User: How does this 93-residue minibinder sit on its target, a carrier domain-containing protein from Pseudomonas?

Target: MVRLLLSCYQVQALPAQTVIQQLVVSGSRAMEDKVLRLIEEAMEADEGSLSKGQNLDWDSIAVVTFMSLADEHLGKSLSANRLNACKSVDDVISLVTE

Starting design: PAPNIFAIGRDMIEQLKEARRELAEAVREGDEEGTRIYFRRAENGERKLTYLVALLKRLLPRHYASGDTSPEALSNARTAHALIAEIEALLAQ

Computed backbone of the complex, before any changes:
Amino acid sequence: MVRLLLSCYQVQALPAQTVIQQLVVSGSRAMEDKVLRLIEEAMEADEGSLSKGQNLDWDSIAVVTFMSLADEHLGKSLSANRLNACKSVDDVISLVTE
Amino acid sequence: PAPNIFAIGRDMIEQLKEARRELAEAVREGDEEGTRIYFRRAENGERKLTYLVALLKRLLPRHYASGDTSPEALSNARTAHALIAEIEALLAQ
């Protein structure tokens, strides 16, 4: 297995900067998608029903539910006050990724 | 005013109790649509309370590690323990 992987890398000589840049972008999108899924669960919305630019209208139970999910799945201790002030999905993503 | 996690937890408990009462009534009356609706609401309530218990159980050790022995800190710890116990009893039903 290791030899096959090394052969694939040697056949396609990509600049190291390009590979690192792709990995950074992929990690950022993965985190944003993960946050989006947790917002959907907290709001009892269907998977894939929310988008990043969408306005967010959630109640206090959804806020507490999201706090619980973020602590469990993201290891983030978020402020209920700051979450309650979020007006969009983008606001929540920004708060989580500070 | 800022959301109070204990007050919100109590609201979640009452919503689950209400969903269970409504489910029992819908089943007795043969209301198939109501049965589906209230069963889903009860399932969602149980799931949300499970998340809250997990959060409270992770927060308590951090609270004790802070070393805060003020009357308010001690009262919050007692309230959190009582809330966890009530939720777990409710979920075991």

Reply: It uses two helices. On the first, Pro3 rests against the target's Ala80 and Asn84, Ile8 covers its Ser60, Ile61 and Val64, and Met12 also meets Ile61. On the second, Tyr51 and Leu55 lie along a target helix, flanked by polar anchors: Asn44 and Lys48 hold the target's Glu44, while Arg58 and Arg62 pair with its Asp71. All structures and outcomes here are computed, with nothing measured in a lab.

User: Describe the change in predicted affinity with alanine in place of the binder's Arg58.

Reply: Predicted affinity falls sharply. Arg58 forms a salt bridge with the target's Asp71, hydrogen-bonds to the backbone of Ser68 and leans on Glu72. Alanine has neither the charge nor the reach for this, which may be why the design has no reliable placement.

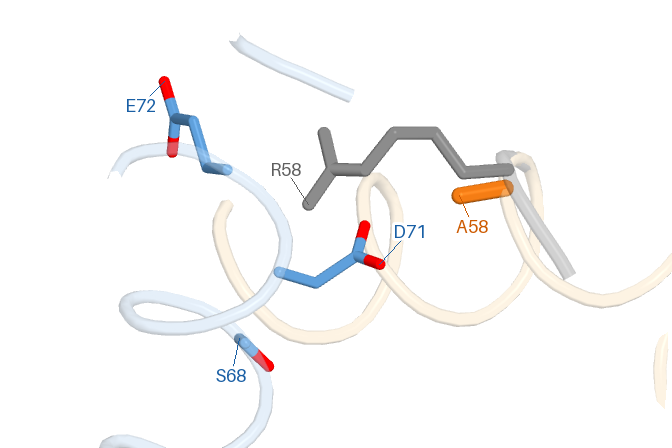
Alanine (orange) in place of Arg58 (gray), with the target's Ser68, Asp71 and Glu72 in blue. Dashes in these pictures mark polar contacts in a single prediction; the text goes by what most predictions agree on, which may be fewer bonds.

User: Would glycine in place of Leu52 make the binder better?

Reply: Probably not; predicted binding is far worse. Leu52, on the second helix, only grazes the target's Val64 and Ser68, so its contacts hardly explain why the docking becomes uncertain. Glycine may loosen the helix or leave a hole in the binder's own packing.

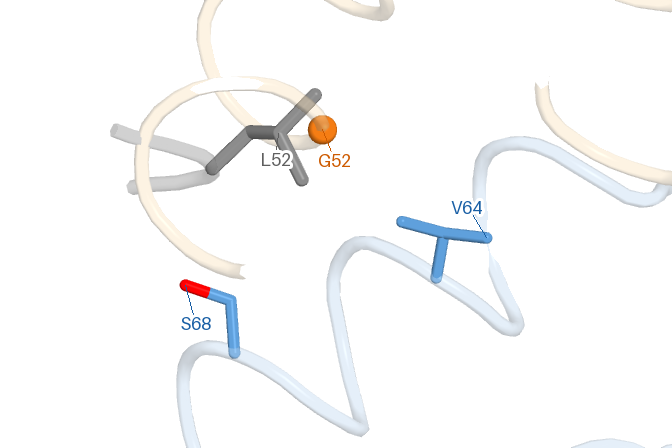
Glycine in place of Leu52, near the target's Val64 and Ser68.

User: Tell me whether tyrosine in place of Lys48 binds better or worse than the best design so far.

Reply: Much worse, by prediction. Lys48 lies against the target's Glu44 and complements its negative charge. A bulky, neutral ring cannot keep that salt bridge, and no dependable binding arrangement emerges.

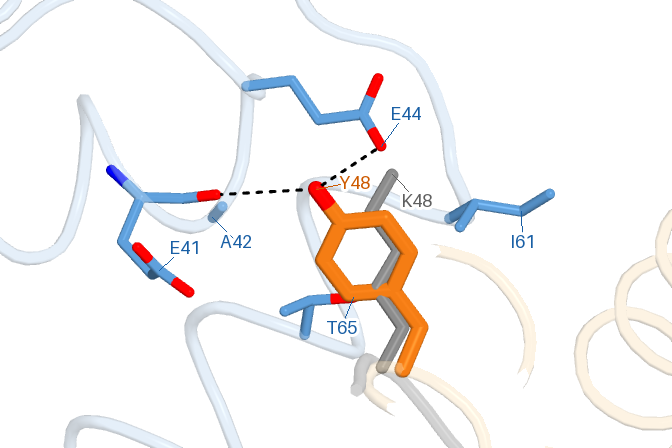
Tyrosine in place of Lys48, with the target's Glu44, Ile61 and Thr65.

User: In your view, is arginine in place of Tyr51 a gain or a loss?

Reply: Seemingly a large loss in predicted binding. Tyr51 hydrogen-bonds to the target's Glu41 and rests on Thr65 and Leu69. Arginine could in principle pair with the glutamate, but the complex is left uncertain, suggesting that a flexible, charged chain substitutes poorly for the ring.

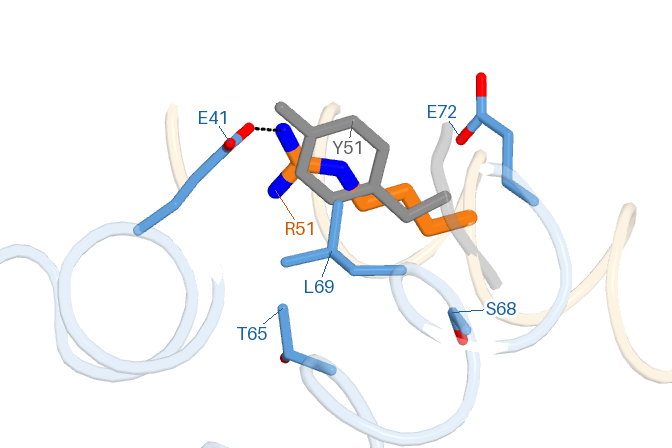
Arginine in place of Tyr51, with the target's Glu41, Thr65 and Leu69.

User: Classify asparagine in place of Pro3, with serine in place of Leu52, as affinity-enhancing, affinity-reducing or neutral.

Reply: Strongly affinity-reducing, in the prediction. Pro3 meets the target's Ala80 and Asn84, and Leu52 skims Val64 and Ser68; their polar replacements cannot be placed with confidence. This echoes the glycine result at position 52, though either mutation could be responsible.

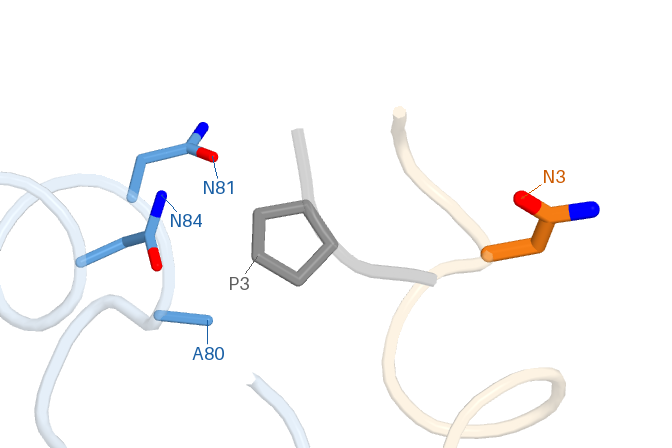
Asparagine in place of Pro3, overlaid on the earlier pose near the target's Ala80 and Asn84.

User: How does predicted affinity change with glutamate in place of Pro3?

Reply: Predicted affinity holds about steady. The binder shifts, trading proline's contact with the target's Ala80 and Asn84 for a hydrogen bond from glutamate to Ser60. The exchange appears even, and the starting design remains the best so far.

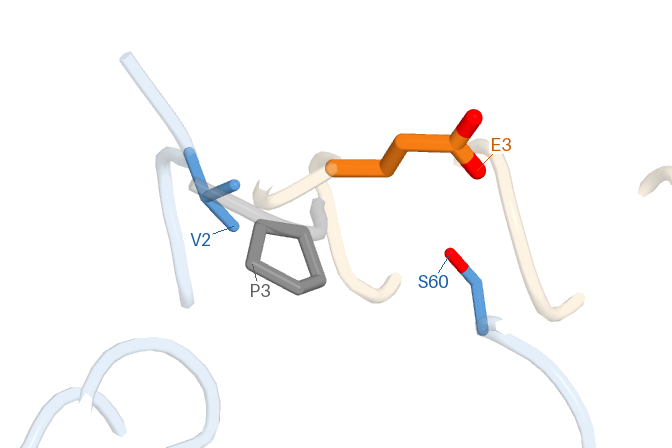
Glutamate in place of Pro3, with the old binder overlaid on the new pose by the target's Val2 and Ser60.

User: Would glutamate in place of Lys48 improve the binder?

Reply: Probably not; binding is expected to be far weaker. The positive partner of the target's Glu44 becomes negative, and the design finds no convincing fit. Repulsion where there was a salt bridge is a plausible cause.

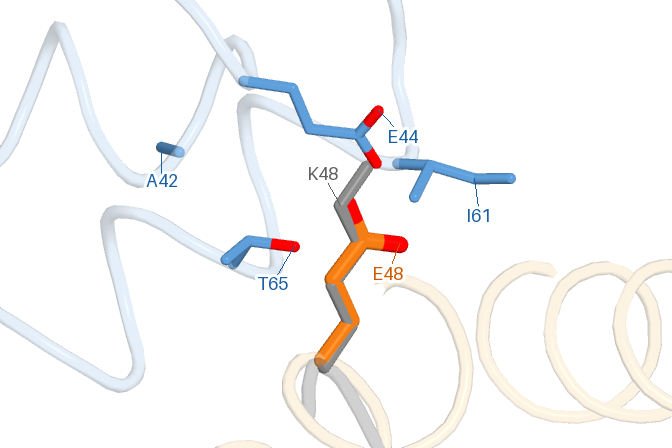
Glutamate in place of Lys48, overlaid on the earlier pose near the target's Glu44 and Thr65.

User: Is binding better or worse with glutamate in place of Pro3 and arginine in place of Tyr51?

Reply: Far worse, as modelled. Proline's contact with the target's Ala80 and Asn84 and tyrosine's with Glu41, Thr65 and Leu69 give way to an unresolved interface. Arginine is the likely cause, since it is damaging alone while the glutamate is tolerated.

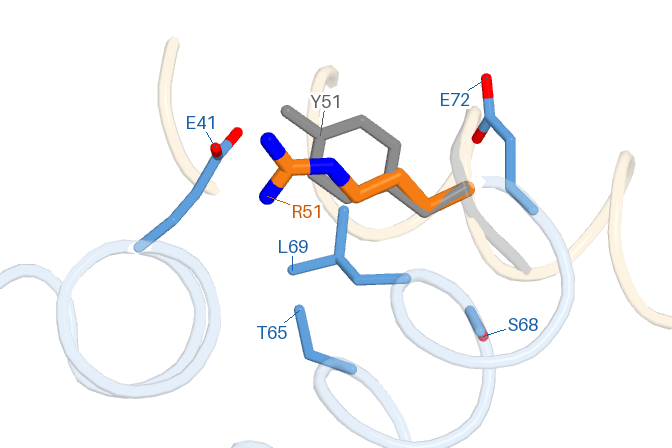
Arginine in place of Tyr51, overlaid on the earlier pose by the target's Glu41, Thr65 and Leu69.

User: Is arginine in place of Ile5, with asparagine in place of Tyr51, a gain or a loss?

Reply: A heavy predicted loss. Ile5, on the first helix, just brushes the target's Val64, while Tyr51 spans Glu41, Thr65 and Leu69. Asparagine is probably too short to cover that surface, but the new contacts are uncertain and the two effects cannot be separated.

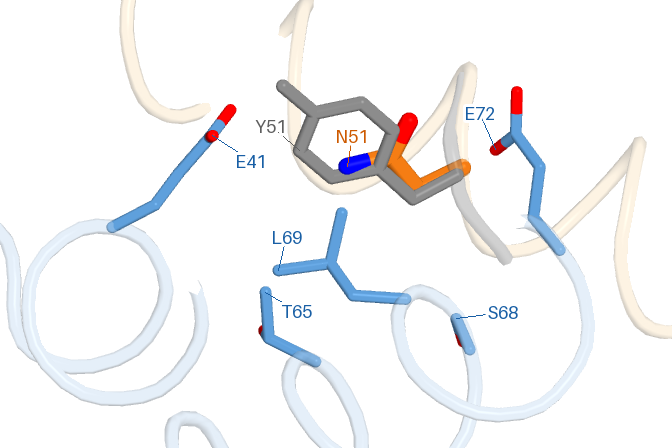
Asparagine in place of Tyr51, overlaid on the earlier pose by the target's Glu41, Thr65 and Leu69.

User: Classify the design with asparagine in place of both Ile8 and Arg62.

Reply: It is predicted to be strongly affinity-reducing. Ile8 offers a nonpolar surface to the target's Ile61 and Val64, and Arg62 links to Asp71 and Ser77. Asparagine supplies neither that surface nor the charge, so both sites may suffer; no trustworthy complex results.

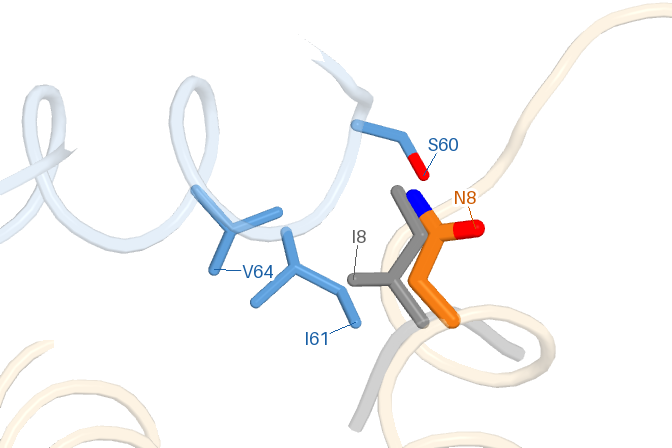
Asparagine in place of Ile8, with the target's Ser60, Ile61 and Val64.

User: Describe the effect of tyrosine in place of Pro3 and asparagine in place of Leu55.

Reply: Predicted affinity drops steeply. A large ring replaces the proline beside the target's Ala80 and Asn84, and a polar amide replaces the leucine lying on Ser68 and Asp71. With the binder's position unclear, crowding and lost packing are both possible.

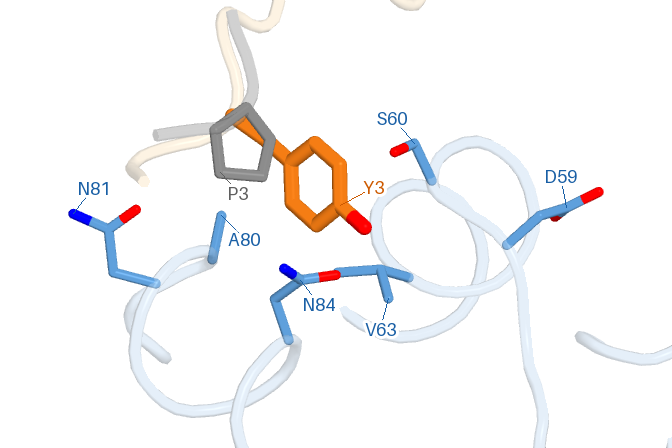
Tyrosine in place of Pro3, overlaid on the earlier pose near the target's Ser60, Ala80 and Asn84.

User: Would glutamate in place of Arg58 and isoleucine in place of Arg62 make a better binder?

Reply: Probably not; the prediction is far worse. Both salt bridges to the target's Asp71 become impossible, and the design has no settled fit. Adding a negative charge beside the target's acidic Asp71 and Glu72 probably compounds the loss.

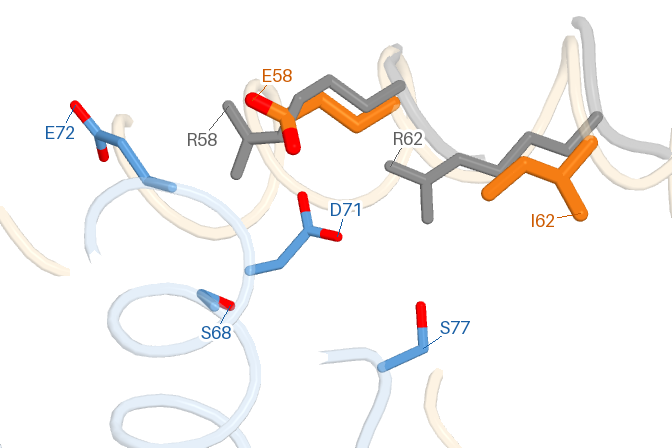
Glutamate and isoleucine in place of Arg58 and Arg62, overlaid on the earlier pose by the target's Asp71, Glu72 and Ser77.

User: Tell me whether tyrosine in place of Asn4, with alanine in place of Ile8, leaves binding better or worse.

Reply: Better, by a large predicted margin. Asn4, on the first helix, has no lasting contact, whereas Tyr4 nestles against the target's Ser60, Val63, Val64 and Ala80 and hydrogen-bonds to Asn84. A ring with a polar tip suits this largely nonpolar patch with polar edges.

Ala8 keeps the target's Ser60 and Val64 but gives up Ile61, which the binder's Asp11 and Gln15 now touch. The binder's Ile5 also reaches the target's Met67. The smaller alanine may let the helix settle, though neither mutation is tested alone. Both carry forward in the new best design so far.

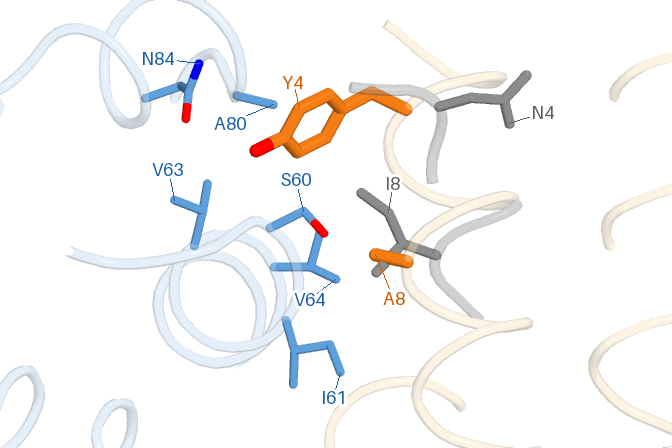
Tyrosine in place of Asn4 and alanine in place of Ile8, with the target's Ser60, Val63, Val64, Ala80 and Asn84.

User: On that design, is tyrosine in place of Met12, with methionine in place of Gln15, a gain or a loss?

Reply: Seemingly a large loss in computed affinity. Both first-helix positions still touch the target's Ile61, although the binder's Asp11 no longer does. The binder's Lys48 and Tyr51 even gain hydrogen bonds, so the contacts do not readily explain the drop.

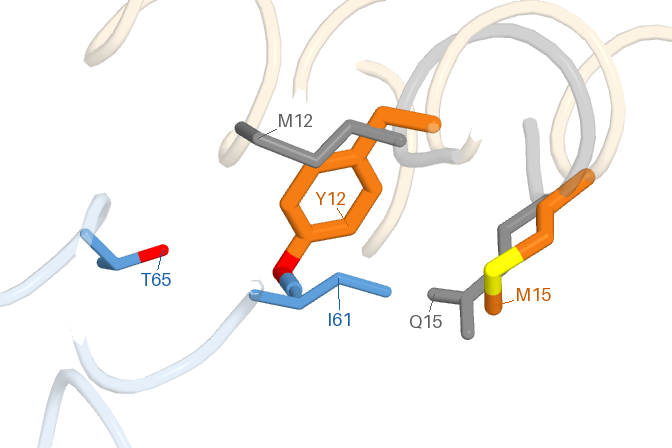
Tyrosine in place of Met12 and methionine in place of Gln15, with the target's Ile61 and Thr65.

User: How would you classify arginine in place of Leu55?

Reply: Affinity-reducing, by prediction. Leucine lies on the target's Ser68 and Asp71; arginine lies on Met67 and Ser68, forming no salt bridge with Asp71. Elsewhere, the binder's Met12 gains the target's Val64 while its Tyr4 loses the target's Val63. An unpaired charge may be costly at this packing site.

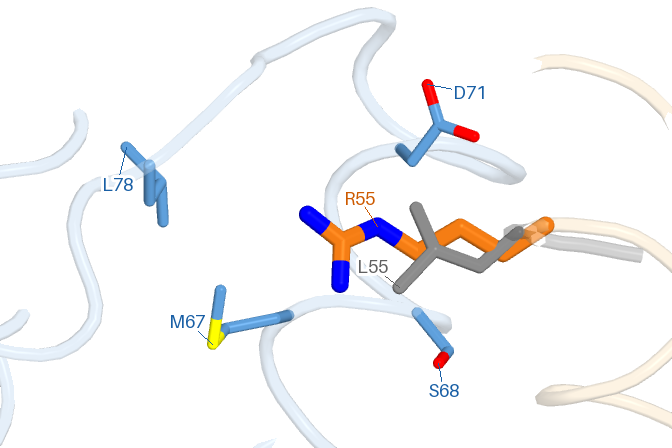
Arginine in place of Leu55, with the target's Met67, Ser68 and Asp71.

User: What happens to predicted affinity with phenylalanine in place of Tyr51?

Reply: Predicted affinity stays about level. The ring loses the hydrogen bond to the target's Glu41 and its contact with Thr65, but keeps Leu69 and meets Glu72. Set beside the arginine result, this suggests that the ring matters more than the hydroxyl. Tyr51 stays.

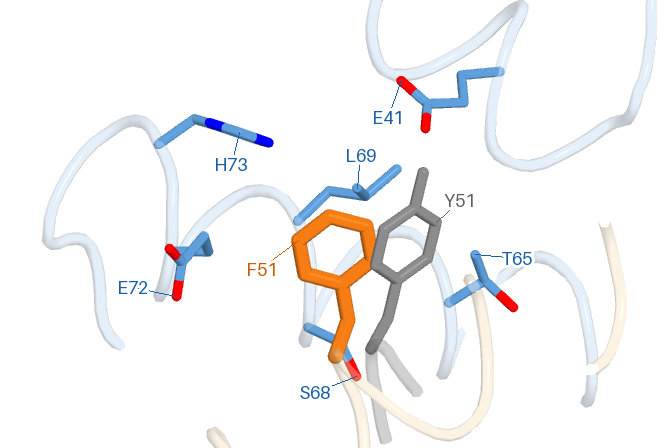
Phenylalanine in place of Tyr51, with the target's Glu41, Leu69 and Glu72.

User: Would isoleucine in place of Leu55 make the binder better?

Reply: Probably not; modelled binding is far worse. Isoleucine keeps the target's Ser68 and Asp71 and adds Met67. However, the binder's Arg62 loses its salt bridge to the target's Asp71, and its Asn44 loses the hydrogen bond to the target's Glu44. Branching next to the backbone suits helices less well and may disturb those anchors.

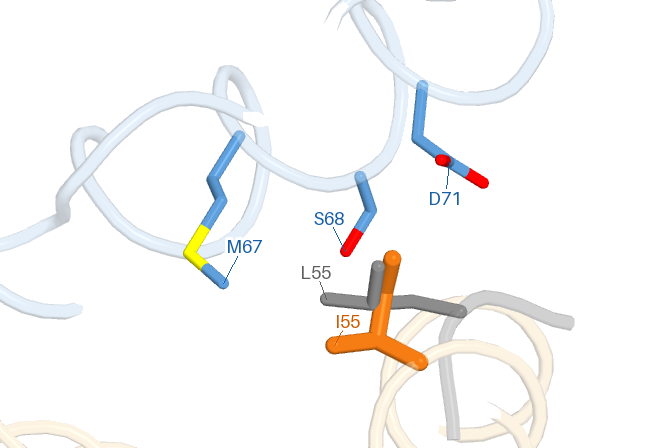
Isoleucine in place of Leu55, with the target's Met67, Ser68 and Asp71.

User: Is asparagine in place of Lys48, with tyrosine in place of Arg62, better or worse than the best design so far?

Reply: Much worse, in the prediction. Asn48 touches the target's Thr65 instead of pairing with Glu44, and Tyr62 finds no steady partner where arginine holds Asp71 and Ser77. The binder shifts, and its Tyr4, Asn44 and Tyr51 lose their hydrogen bonds to the target. One or both salt bridges probably help keep it aligned.

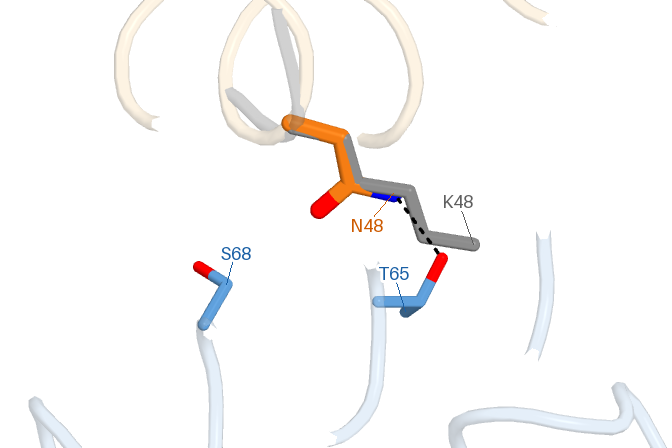
Asparagine in place of Lys48, with the old binder overlaid on the new pose by the target's Thr65 and Ser68.

User: Do you see phenylalanine in place of Leu55 as a gain or a loss?

Reply: Seemingly a gain in predicted binding. Phenylalanine retains the target's Ser68 and Asp71 and adds Met67, while the binder's Lys48 moves against the target's Thr65 and keeps its salt bridge. Arginine and isoleucine reach Met67 too, so that contact alone is not the explanation. A flat, uncharged ring may fit this surface better. The mutation is kept.

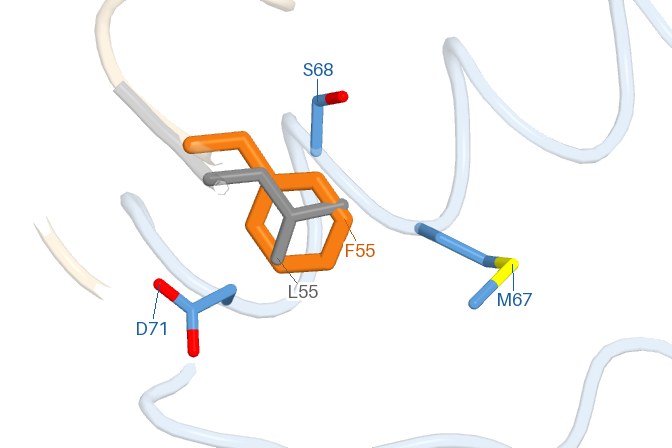
Phenylalanine in place of Leu55, with the target's Met67, Ser68 and Asp71.

User: Which design is best overall?

Reply: The one with tyrosine in place of Asn4, alanine in place of Ile8 and phenylalanine in place of Leu55. Its interface is confidently modelled, and its predicted binding is far better than the starting design's.

Final design: PAPYIFAAGRDMIEQLKEARRELAEAVREGDEEGTRIYFRRAENGERKLTYLVAFLKRLLPRHYASGDTSPEALSNARTAHALIAEIEALLAQ

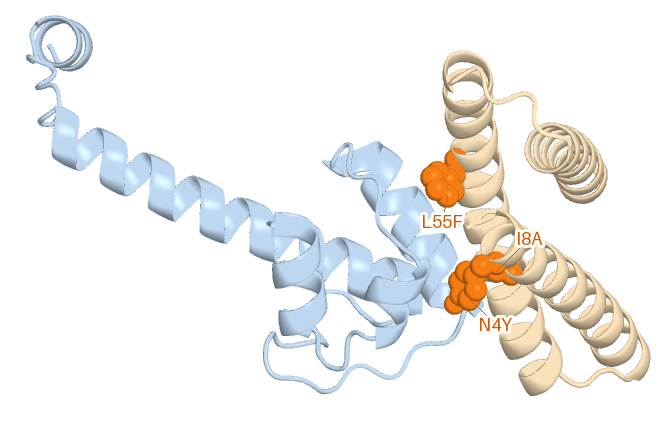
The final complex, with the target pale blue, the binder pale orange and the mutated side chains as orange spheres.

User: What does this target want from a binder?

Reply: The predictions favor nonpolar packing held in place by charged anchors. On the binder's first helix, they favor Tyr4 together with a small Ala8, covering the target's surface around Ser60 and Val64. Met12 and Gln15 fare better beside the target's Ile61 than the tyrosine and methionine pair.

On the second helix, they favor an aromatic ring at position 51, against the target's Leu69, and phenylalanine at 55, over its Met67, Ser68 and Asp71. Long, positive side chains suit the acidic flanks: Lys48 for the target's Glu44, and Arg58 and Arg62 for its Asp71. The binder's Arg47 also pairs with the target's Glu41 in the final design, though its contribution is untested.

They disfavor removing or reversing the tested anchor charges, arginine at 51 or 55, isoleucine at 55, and glycine at 52, where leucine appears to matter despite scarcely meeting the target.